Q: The target is a GIY-YIG domain-containing protein from bacteria, and the binder is a nanobody. No binder discussed here has been made or tested: the structures are modelled and the effects on binding are predicted. Residues are numbered sequentially along each chain.
Target sequence: MAEQSWVVYLLKCGDNTLYCGVTNDLDRRLRQHNGEIKGGAKYTQARRPCELVYQEGCEDKSSAMKREYNLKQLSRIQKERLFERGA
Starting nanobody: QVQLQESGGGLVQAGGSLTLSCAVSGLDVEYFAMGWFRQAPGKEREFVAAIYPLGDTTYYTDSVKGRFTISRDNAKNTVFLQMNSLKPEDTAVYYCAASKKGRVVRYSDESEYAYWGQGTQVTVSS

Backbone model:
Amino acid sequence: MAEQSWVVYLLKCGDNTLYCGVTNDLDRRLRQHNGEIKGGAKYTQARRPCELVYQEGCEDKSSAMKREYNLKQLSRIQKERLFERGA
Amino acid sequence: QVQLQESGGGLVQAGGSLTLSCAVSGLDVEYFAMGWFRQAPGKEREFVAAIYPLGDTTYYTDSVKGRFTISRDNAKNTVFLQMNSLKPEDTAVYYCAASKKGRVVRYSDESEYAYWGQGTQVTVSS
Repeated sequence: MAEQSWVVYLLKCGDNTLYCGVTNDLDRRLRQHNGEIKGGAKYTQARRPCELVYQEGCEDKSSAMKREYNLKQLSRIQKERLFERGA
Repeated sequence: QVQLQESGGGLVQAGGSLTLSCAVSGLDVEYFAMGWFRQAPGKEREFVAAIYPLGDTTYYTDSVKGRFTISRDNAKNTVFLQMNSLKPEDTAVYYCAASKKGRVVRYSDESEYAYWGQGTQVTVSS
């Protein structure tokens, strides 16, 4: 709640693919993605379990959506370097 | 193993400009959130500016917006803070910092940063 509530995040899914999303309630969204509560996405539902590997805070929803778009443009290698050193 | 080393501080008259540099070894500045913080005498260290990994997304504390610009040169593995229209209240020790790997949720919170430089003094005289 403090200065920002919106985050952009990456999940590493069970098939080793990456999912990028935005939310204002990351804990609830992760539970949705992994089937603990209703509301998951088709992509992540098919690829559970999905692990949070990266997150960044944004000032508002618009900034988060713009950042999400930019992150989705990155190569797999660039995304991996945000959270891995060579796994 | 990770080292951040600030330079470029000094004494400058109000209205003047100064460029701070932060040379980094042991991590790739392109893949971390990088920040500048400052601590004035008798005050707590406060957030100044941050640049997010992979791109040009930047954030500033309100009192420096329009006057300060954070940037980085990935080839030199160096972060900069361009400070223009300096005021006496900008007097402080300035610290460069790098985020924890994989998160920078609250970019203005010191606890989000795992690596810190030693600081460089900026003194703005009236």
Take the starting nanobody as the reference. What happens to binding if we go with Phe32Tyr + Tyr52Arg, one mutation in CDR1 and one in CDR2?

A: It is predicted to improve, so both mutations enter the reference. Tyr52 lies against the target's Glu56, Gly57 and Arg67, and its side chain hydrogen-bonds to the backbone of Gly57. Arg52 gives up that bond but forms a salt bridge with Glu56, while still resting on Arg67 despite the matching charge. Residue 32 has no steady target contact before or after. The pairing of opposite charges at Glu56 probably helps, though the two mutations were not separated.

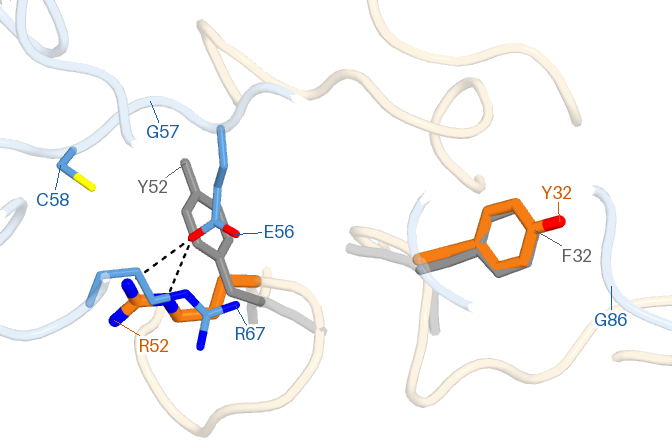
Close-up of Phe32Tyr + Tyr52Arg near target residues Glu56, Gly57 and Arg67, with old side chains gray, new ones orange and the target's residues blue. In every panel, a dashed line is a polar contact in that particular model; the text counts only contacts that most of the models share.

Q: Is binding to the target enhanced by the Arg52Tyr + Thr57Asn variant, with both mutations in CDR2?

A: No, it is predicted to be much diminished, and the reference stays as it was. Tyr52 recovers the hydrogen bond to the backbone of the target's Gly57 and still touches Glu56 and Arg67, but the salt bridge with Glu56 is gone. At position 57, threonine only grazes Glu59, whereas asparagine hydrogen-bonds to the target's Asn70. Losing the charge pair may cost more than these new bonds return, but the pair of mutations doesn't show which one does the harm.

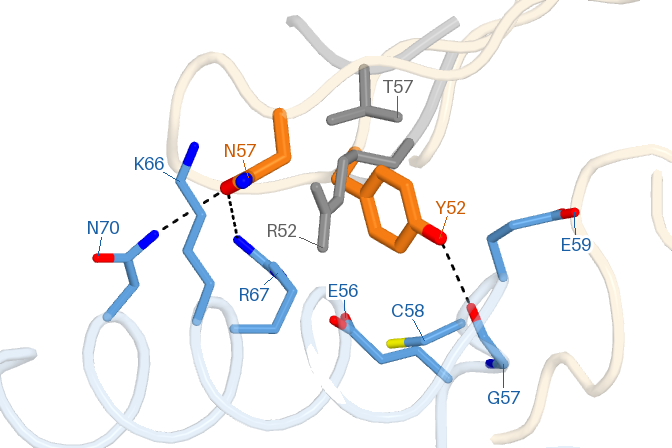
Close-up of Arg52Tyr + Thr57Asn near target residues Glu56, Gly57, Arg67 and Asn70.

Q: Does Arg103Tyr + Val104Lys, in CDR3, leave binding intact?

A: No, it is predicted to impair binding severely, so neither mutation is kept. In the reference, Arg103 hydrogen-bonds to the target's Gln55 and lies against it, while the backbone of Val104 bonds with the backbones of Gln55 and Gly57. Tyr103 makes only slight contact with Val53 and Gln55. Lys104 leans on Gln55 but has lost both backbone bonds, and neighbouring Gly102 loses its own with Gln55 and Leu82. The likely reason is this broad loss of backbone pairing, which the lysine's contact doesn't replace.

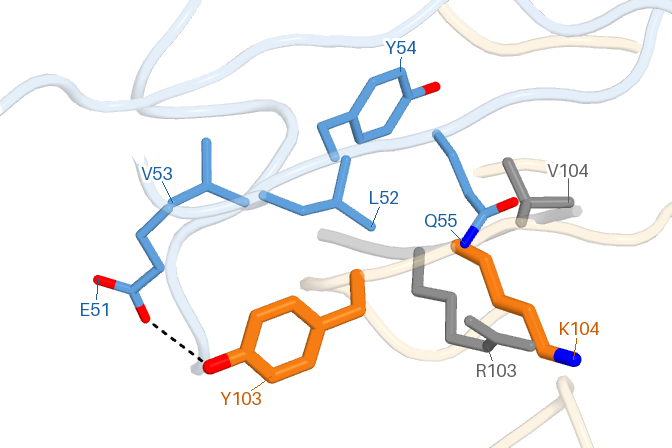
Close-up of Arg103Tyr + Val104Lys near target residues Val53, Tyr54 and Gln55, with the old binder laid onto the new pose.

Q: Would the Gly102Leu + Arg106Gln variant, also in CDR3, hurt the binder's grip on the target?

A: Yes, it would weaken binding greatly, according to the prediction; the reference is unchanged. Gly102 pairs backbone to backbone with the target's Gln55 and Leu82. Leu102 keeps the Gln55 bond and gains contact with Phe83, but loses the bond with Leu82. Arg106 has only a faint contact with Glu3 and Gln4, and Gln106 has none that lasts. A plausible reason is that leucine's bulk disturbs a spot where the two backbones run close together.

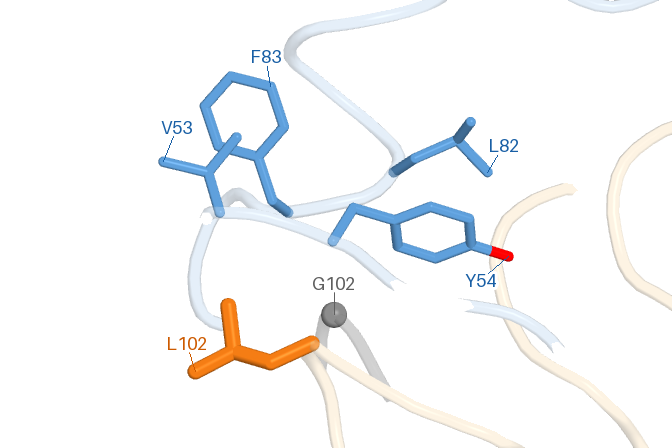
Close-up of Gly102Leu near target residues Tyr54, Leu82 and Phe83.

Q: Is the binding of the binder to the target lower or higher after Gly26Ala + Gly102Ile, with one mutation in CDR1 and one in CDR3?

A: Much lower, by prediction, and the mutations are dropped. Residue 26 has no steady contact with the target as glycine or as alanine. Ile102 again holds the backbone bond with the target's Gln55 and loses the one with Leu82, this time without gaining a contact of its own. Tyr59 in CDR2 also loses its hydrogen bond to Glu59. Bulk at position 102 is again the likelier problem, but Gly26Ala was not tested apart from it.

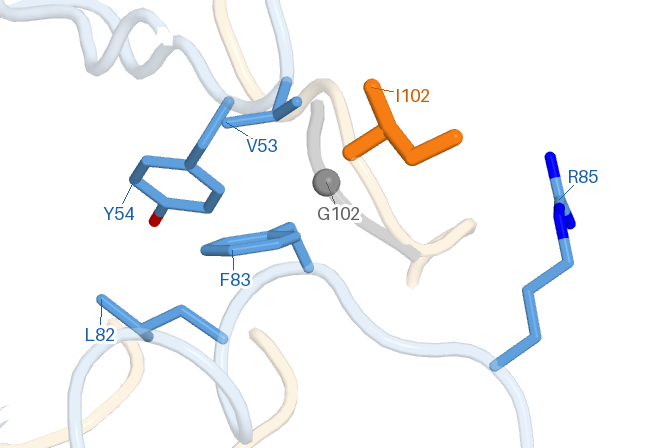
Close-up of Gly102Ile near target residues Tyr54, Leu82 and Phe83.

Q: State whether Arg52Gln + Gly102Leu is favourable or unfavourable for binding.

A: Strongly unfavourable, as predicted, so the reference still has Arg52 and Gly102. The model no longer places the binder reliably on the target, so there are no new contacts to interpret. What is at stake is clear from the reference: Arg52's salt bridge with the target's Glu56, and Gly102's backbone bonds with Gln55 and Leu82. Glutamine is uncharged and cannot form that salt bridge, which may contribute alongside the bulkier residue at 102.

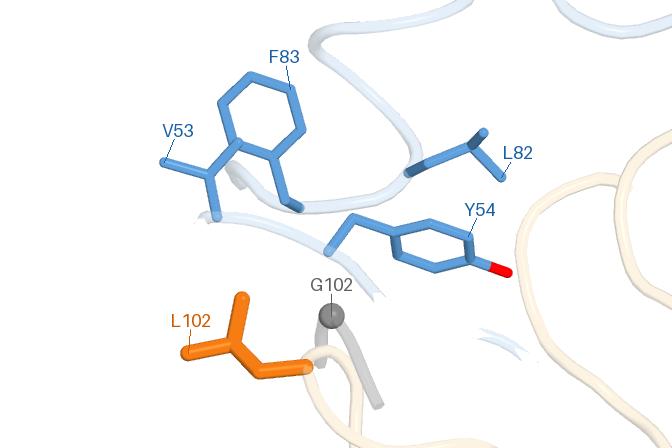
Close-up of Gly102Leu near target residues Tyr54, Leu82 and Phe83.

Q: What happens to binding if we go with Asp28Trp + Val104Arg, in CDR1 and CDR3?

A: It is predicted to get far weaker, and the reference stands. Asp28 forms a salt bridge with the target's Arg81, and Val104 supplies the backbone bonds with Gln55 and Gly57. With both residues replaced, the modelled placement is too uncertain to yield contacts. Tryptophan has no negative charge to offer Arg81, which is one likely loss; the share due to Arg104 can't be told.

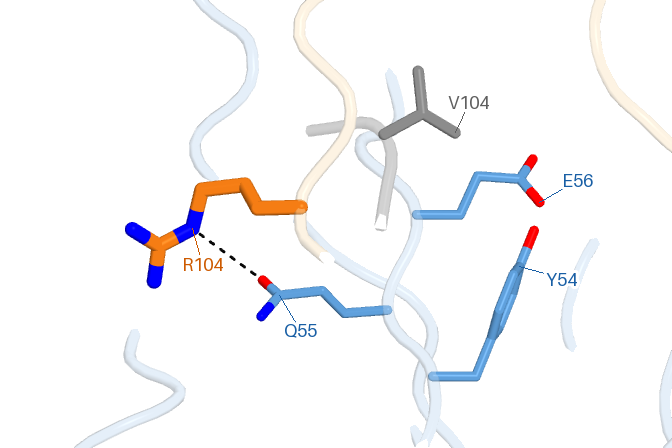
Close-up of Val104Arg near target residues Tyr54, Gln55 and Glu56.

Q: Is binding to the target enhanced by the Tyr31Arg + Arg52Glu variant, in CDR1 and CDR2?

A: No, the prediction is a large loss, and neither mutation is carried forward. Tyr31 lies across the target's Gln78, Arg81 and Leu82, while Arg52 pairs with Glu56. The variant has no dependable modelled pose. Charge offers a simple explanation: it would put an arginine where the target has Arg81 and a glutamate where it has Glu56, inviting repulsion at both places.

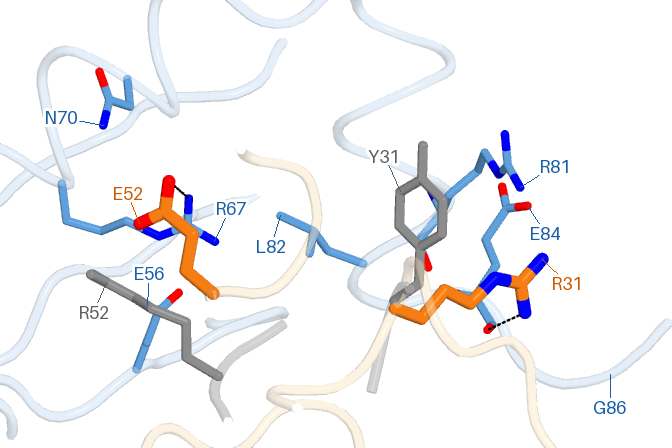
Close-up of Tyr31Arg + Arg52Glu near target residues Glu56, Arg67, Arg81 and Leu82.

Q: Does Val104Lys + Val105Gln, a neighbouring pair in CDR3, leave binding intact?

A: No, it is predicted to impair binding heavily, so both valines stay in the reference. Lys104 keeps its backbone bond with the target's Gln55 but loses the one with Gly57. Val105 nestles against Val7 and Gln55; Gln105 touches only Gln55. Elsewhere, Tyr31 loses Leu82 and Tyr59 loses its contacts with Glu59. Swapping an oily side chain for a polar one beside Val7 probably hurts, but the change at 104 clouds the verdict.

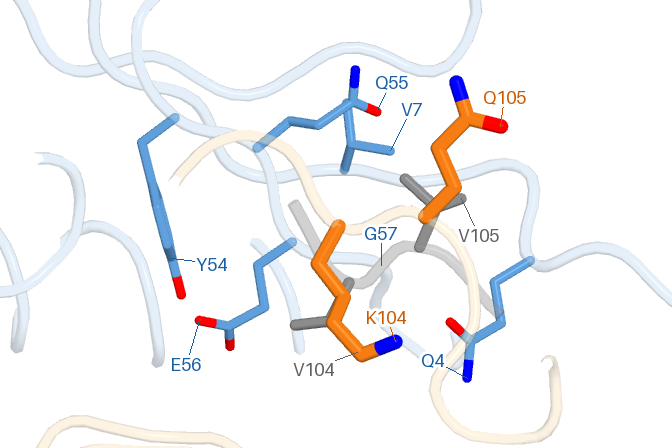
Close-up of Val104Lys + Val105Gln near target residues Val7, Gln55 and Gly57.

Q: Would the Tyr59Lys + Val105Ser variant, in CDR2 and CDR3, hurt the binder's grip on the target?

A: Yes, it would weaken binding, the prediction says, and the reference is kept. Tyr59 rests on the target's Glu59 and hydrogen-bonds to it; Lys59 merely skims that residue and, despite its opposite charge, forms no salt bridge there. Ser105 gains a hydrogen bond to Gln55 but no longer touches Val7. Serine is smaller and more polar than valine, so it likely suits Val7 less well. The loss can't be divided between the two sites.

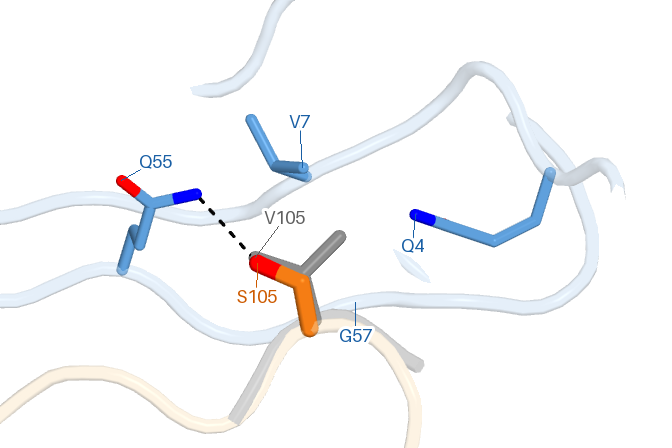
Close-up of Val105Ser near target residues Val7, Gln55 and Gly57.

Q: Is the binding of the binder to the target lower or higher after Tyr31Leu + Gly102Ser, in CDR1 and CDR3?

A: Lower, by prediction, and the reference does not change. Leu31 keeps contact with the target's Arg81 but not with Gln78 or Leu82. Ser102 touches Tyr54 and Phe83 and holds the backbone bond with Gln55, yet the one with Leu82 disappears. New contacts do form: Glu30 makes a salt bridge with Arg81, and Tyr107 a hydrogen bond to Glu56. Leucine's smaller reach and the lost backbone bond are both reasonable suspects.

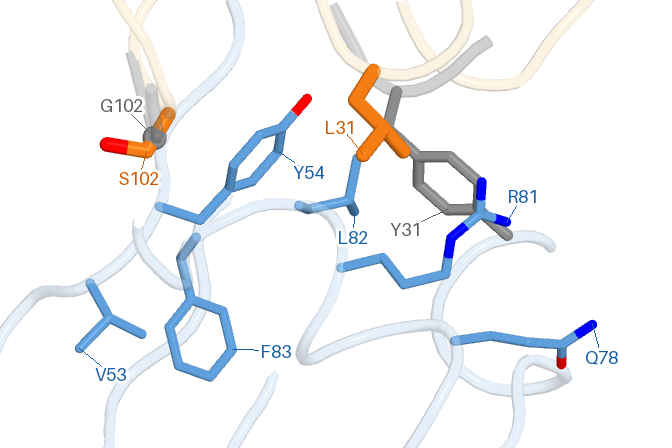
Close-up of Tyr31Leu + Gly102Ser near target residues Gln78, Arg81, Leu82 and Phe83.

Q: State whether Tyr31His + Arg103Tyr, in CDR1 and CDR3, is favourable or unfavourable for binding.

A: Markedly unfavourable in the prediction, so Tyr31 and Arg103 remain. Tyr31 covers the target's Gln78, Arg81 and Leu82, and Arg103 both touches and hydrogen-bonds to Gln55. The variant's pose is too uncertain to show what replaces them. Histidine is smaller than tyrosine and may cover less of that patch, but this can't be checked from contacts.

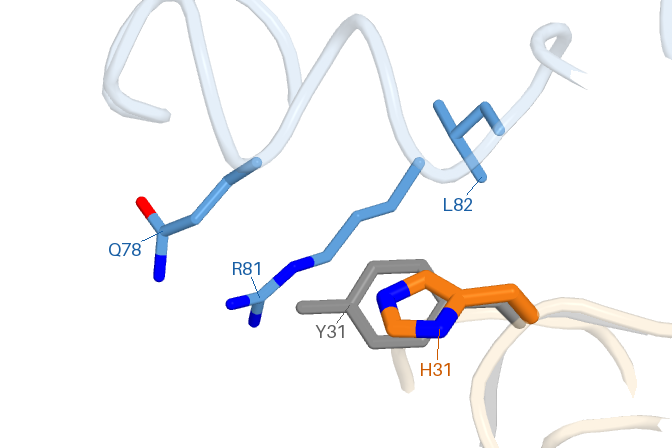
Close-up of Tyr31His near target residues Gln78, Arg81 and Leu82.

Q: What happens to binding if we go with Arg52Trp + Val105Ser, in CDR2 and CDR3?

A: It is expected to get weaker, and the reference holds. Trp52 lies against the target's Glu56 and hydrogen-bonds to the backbone of Gly57, but it gives up the salt bridge with Glu56 and the contact with Arg67. Ser105 once more trades contact with Val7 for a hydrogen bond to Gln55. The missing charge at 52 and the missing oily surface at 105 may both matter; the step doesn't separate them.

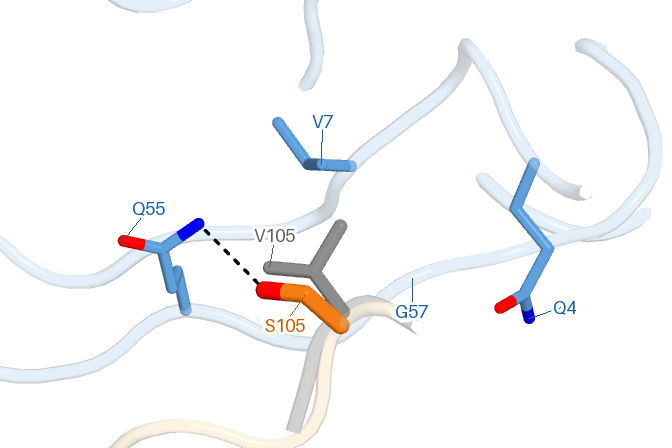
Close-up of Val105Ser near target residues Val7, Gln55 and Gly57.

Q: Is binding to the target enhanced by the Gly26Asp + Val104Asn variant, in CDR1 and CDR3?

A: Yes, it is predicted to be enhanced, and both mutations join the reference. Asn104 keeps the backbone bonds with the target's Gln55 and Gly57 and adds a hydrogen bond to Tyr54. Asp26 comes lightly into contact with Arg85, where glycine had no steady contact. Pro53 gains contact with Leu82, while Tyr59 loses its contacts with Glu59. A negative charge near Arg85 is a plausible help, as is the added bond at 104, but credit can't be assigned to either alone.

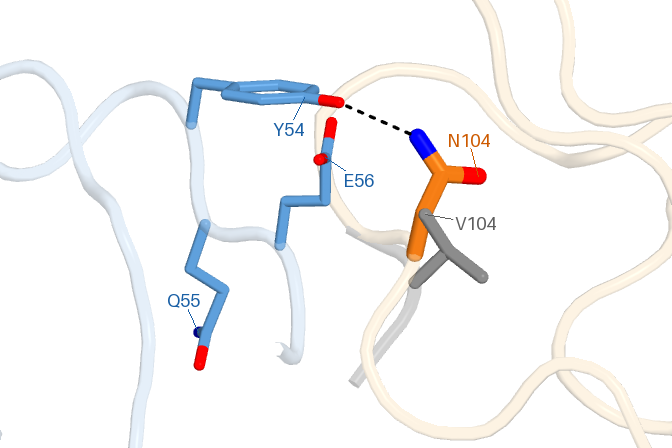
Close-up of Val104Asn near target residues Tyr54, Gln55 and Glu56.

Q: Does Arg52Tyr + Leu54Gly, with both mutations in CDR2, leave binding intact?

A: No, it is predicted to impair binding badly, so the reference keeps Arg52 and Leu54. Leu54 rests on the target's Leu74 and Leu82, and its backbone hydrogen-bonds to Arg67. Gly54 leaves only traces of those contacts. Tyr52 regains the bond to the backbone of Gly57 but loses the salt bridge with Glu56. Removing leucine's side chain strips away oily contact, a likely part of the damage, though Arg52Tyr came with it.

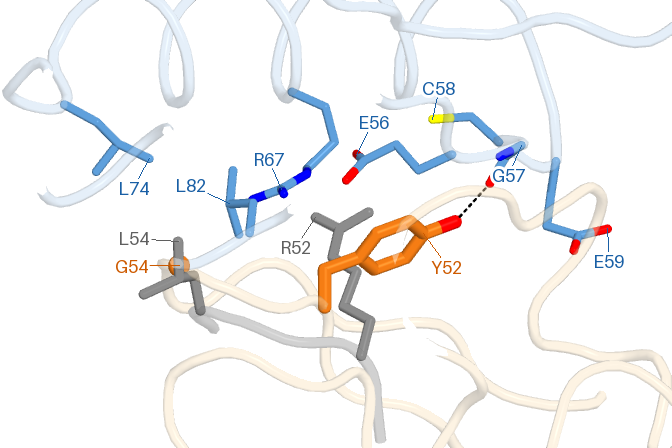
Close-up of Arg52Tyr + Leu54Gly near target residues Glu56, Arg67, Leu74 and Leu82.

Q: Would the Lys101Ser + Asn104Val variant, in CDR3, hurt the binder's grip on the target?

A: No, it would improve it, the prediction says. The reference now carries Ser101, and position 104 is valine again. Lys101 hydrogen-bonds to the backbone of the target's Arg81 and stretches over Leu82, Phe83, Glu84 and Arg85; Ser101 makes just one hydrogen bond, to the backbone of Phe83. Val104 keeps both backbone bonds but loses the one to Tyr54. Salt bridges from Asp28 to Arg81 and from Arg52 to Glu56 also drop out, so the contacts alone don't explain the gain. Removing a positive charge near Arg81 and Arg85 may be part of it.

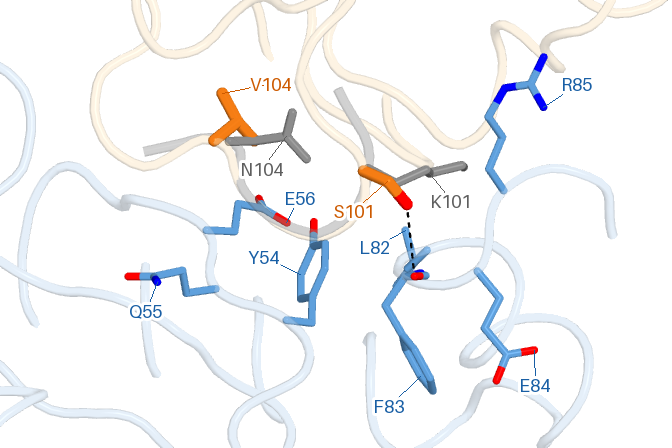
Close-up of Lys101Ser + Asn104Val near target residues Tyr54, Gln55, Phe83 and Arg85.

Q: Is the binding of the binder to the target lower or higher after Arg52Tyr + Pro53Ala, in CDR2?

A: Far lower, by prediction, and neither mutation is adopted. In the current reference, Arg52 lies along the target's Arg67, and the backbone of Pro53 hydrogen-bonds to that same residue. The variant has no trustworthy modelled pose, so the contacts cannot say which change matters more or why.

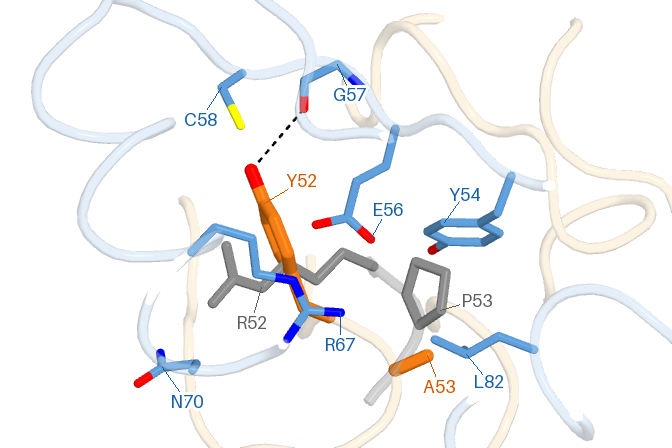
Close-up of Arg52Tyr + Pro53Ala near target residues Glu56, Gly57, Arg67 and Leu82.

Q: State whether Tyr59Lys + Gly102Tyr, in CDR2 and CDR3, is favourable or unfavourable for binding.

A: Very unfavourable, as predicted, so the reference is unchanged. Lys59 leaves the target's Glu59 and forms a salt bridge with Glu3 instead. Tyr102 gains contact with Phe83 and keeps the backbone bond with Gln55, but loses the one with Leu82. Asp26 and Ser101 also lose their hydrogen bonds to Arg85 and Phe83. The new salt bridge evidently doesn't make up for the rest, and tyrosine's bulk at 102 is a likely contributor.

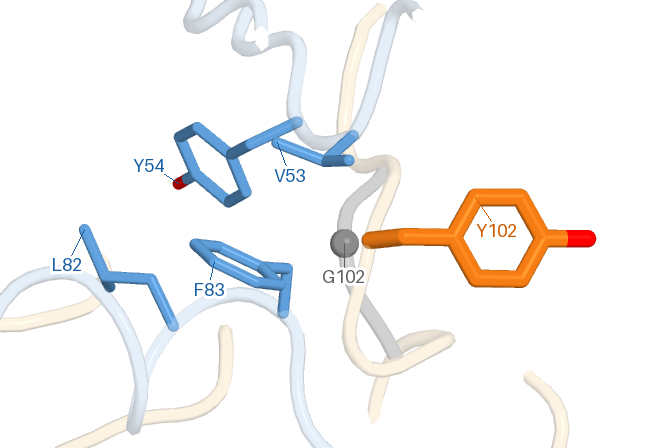
Close-up of Gly102Tyr near target residues Tyr54, Leu82 and Phe83.

Q: Which design is the overall best, and how does it differ from the start?

A: The best is the reference set by Lys101Ser + Asn104Val. It carries Gly26Asp, Phe32Tyr, Tyr52Arg and Lys101Ser, with the original valine at 104, and is predicted to bind far better than the starting nanobody.
Best design: QVQLQESGGGLVQAGGSLTLSCAVSDLDVEYYAMGWFRQAPGKEREFVAAIRPLGDTTYYTDSVKGRFTISRDNAKNTVFLQMNSLKPEDTAVYYCAASKSGRVVRYSDESEYAYWGQGTQVTVSS

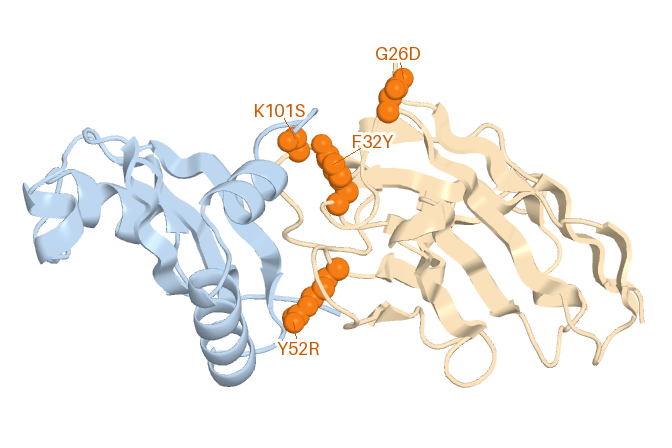
The whole final complex, with the target pale blue, the binder pale orange and the side chains that differ from the start shown as orange spheres.

Q: What does this target want from a binder?

A: The predictions favor protecting the CDR3 backbone pairing first. Gly102 bonds with the target's Gln55 and Leu82, and leucine, isoleucine, serine and tyrosine there all lose the Leu82 bond wherever the pose can be read. Keep glycine. Position 104 needs a residue that preserves the bonds with Gln55 and Gly57: valine and asparagine do, while variants with lysine or arginine fare much worse.

Around that core, keep an oily valine at 105 to meet Val7, and arginine at 103 for Gln55. In CDR1, a broad aromatic tyrosine at 31 suits Gln78, Arg81 and Leu82; variants with arginine, leucine or histidine all lose. In CDR2, Leu54 supplies oily contact with Leu74 and Leu82, and Tyr59 is favored over lysine. Arginine at 52 is favored over tyrosine, tryptophan, glutamine and glutamate, even though its salt bridge with Glu56 is absent from the final model.

Near Arg81 and Arg85, the predictions lean towards aspartate at 26 and a small, uncharged serine at 101, for reasons less certain. Avoid bulk at 102, polar replacements at 105 and added positive charge facing Arg81. All these mutations were tried in pairs, so each lesson about a single position remains an inference.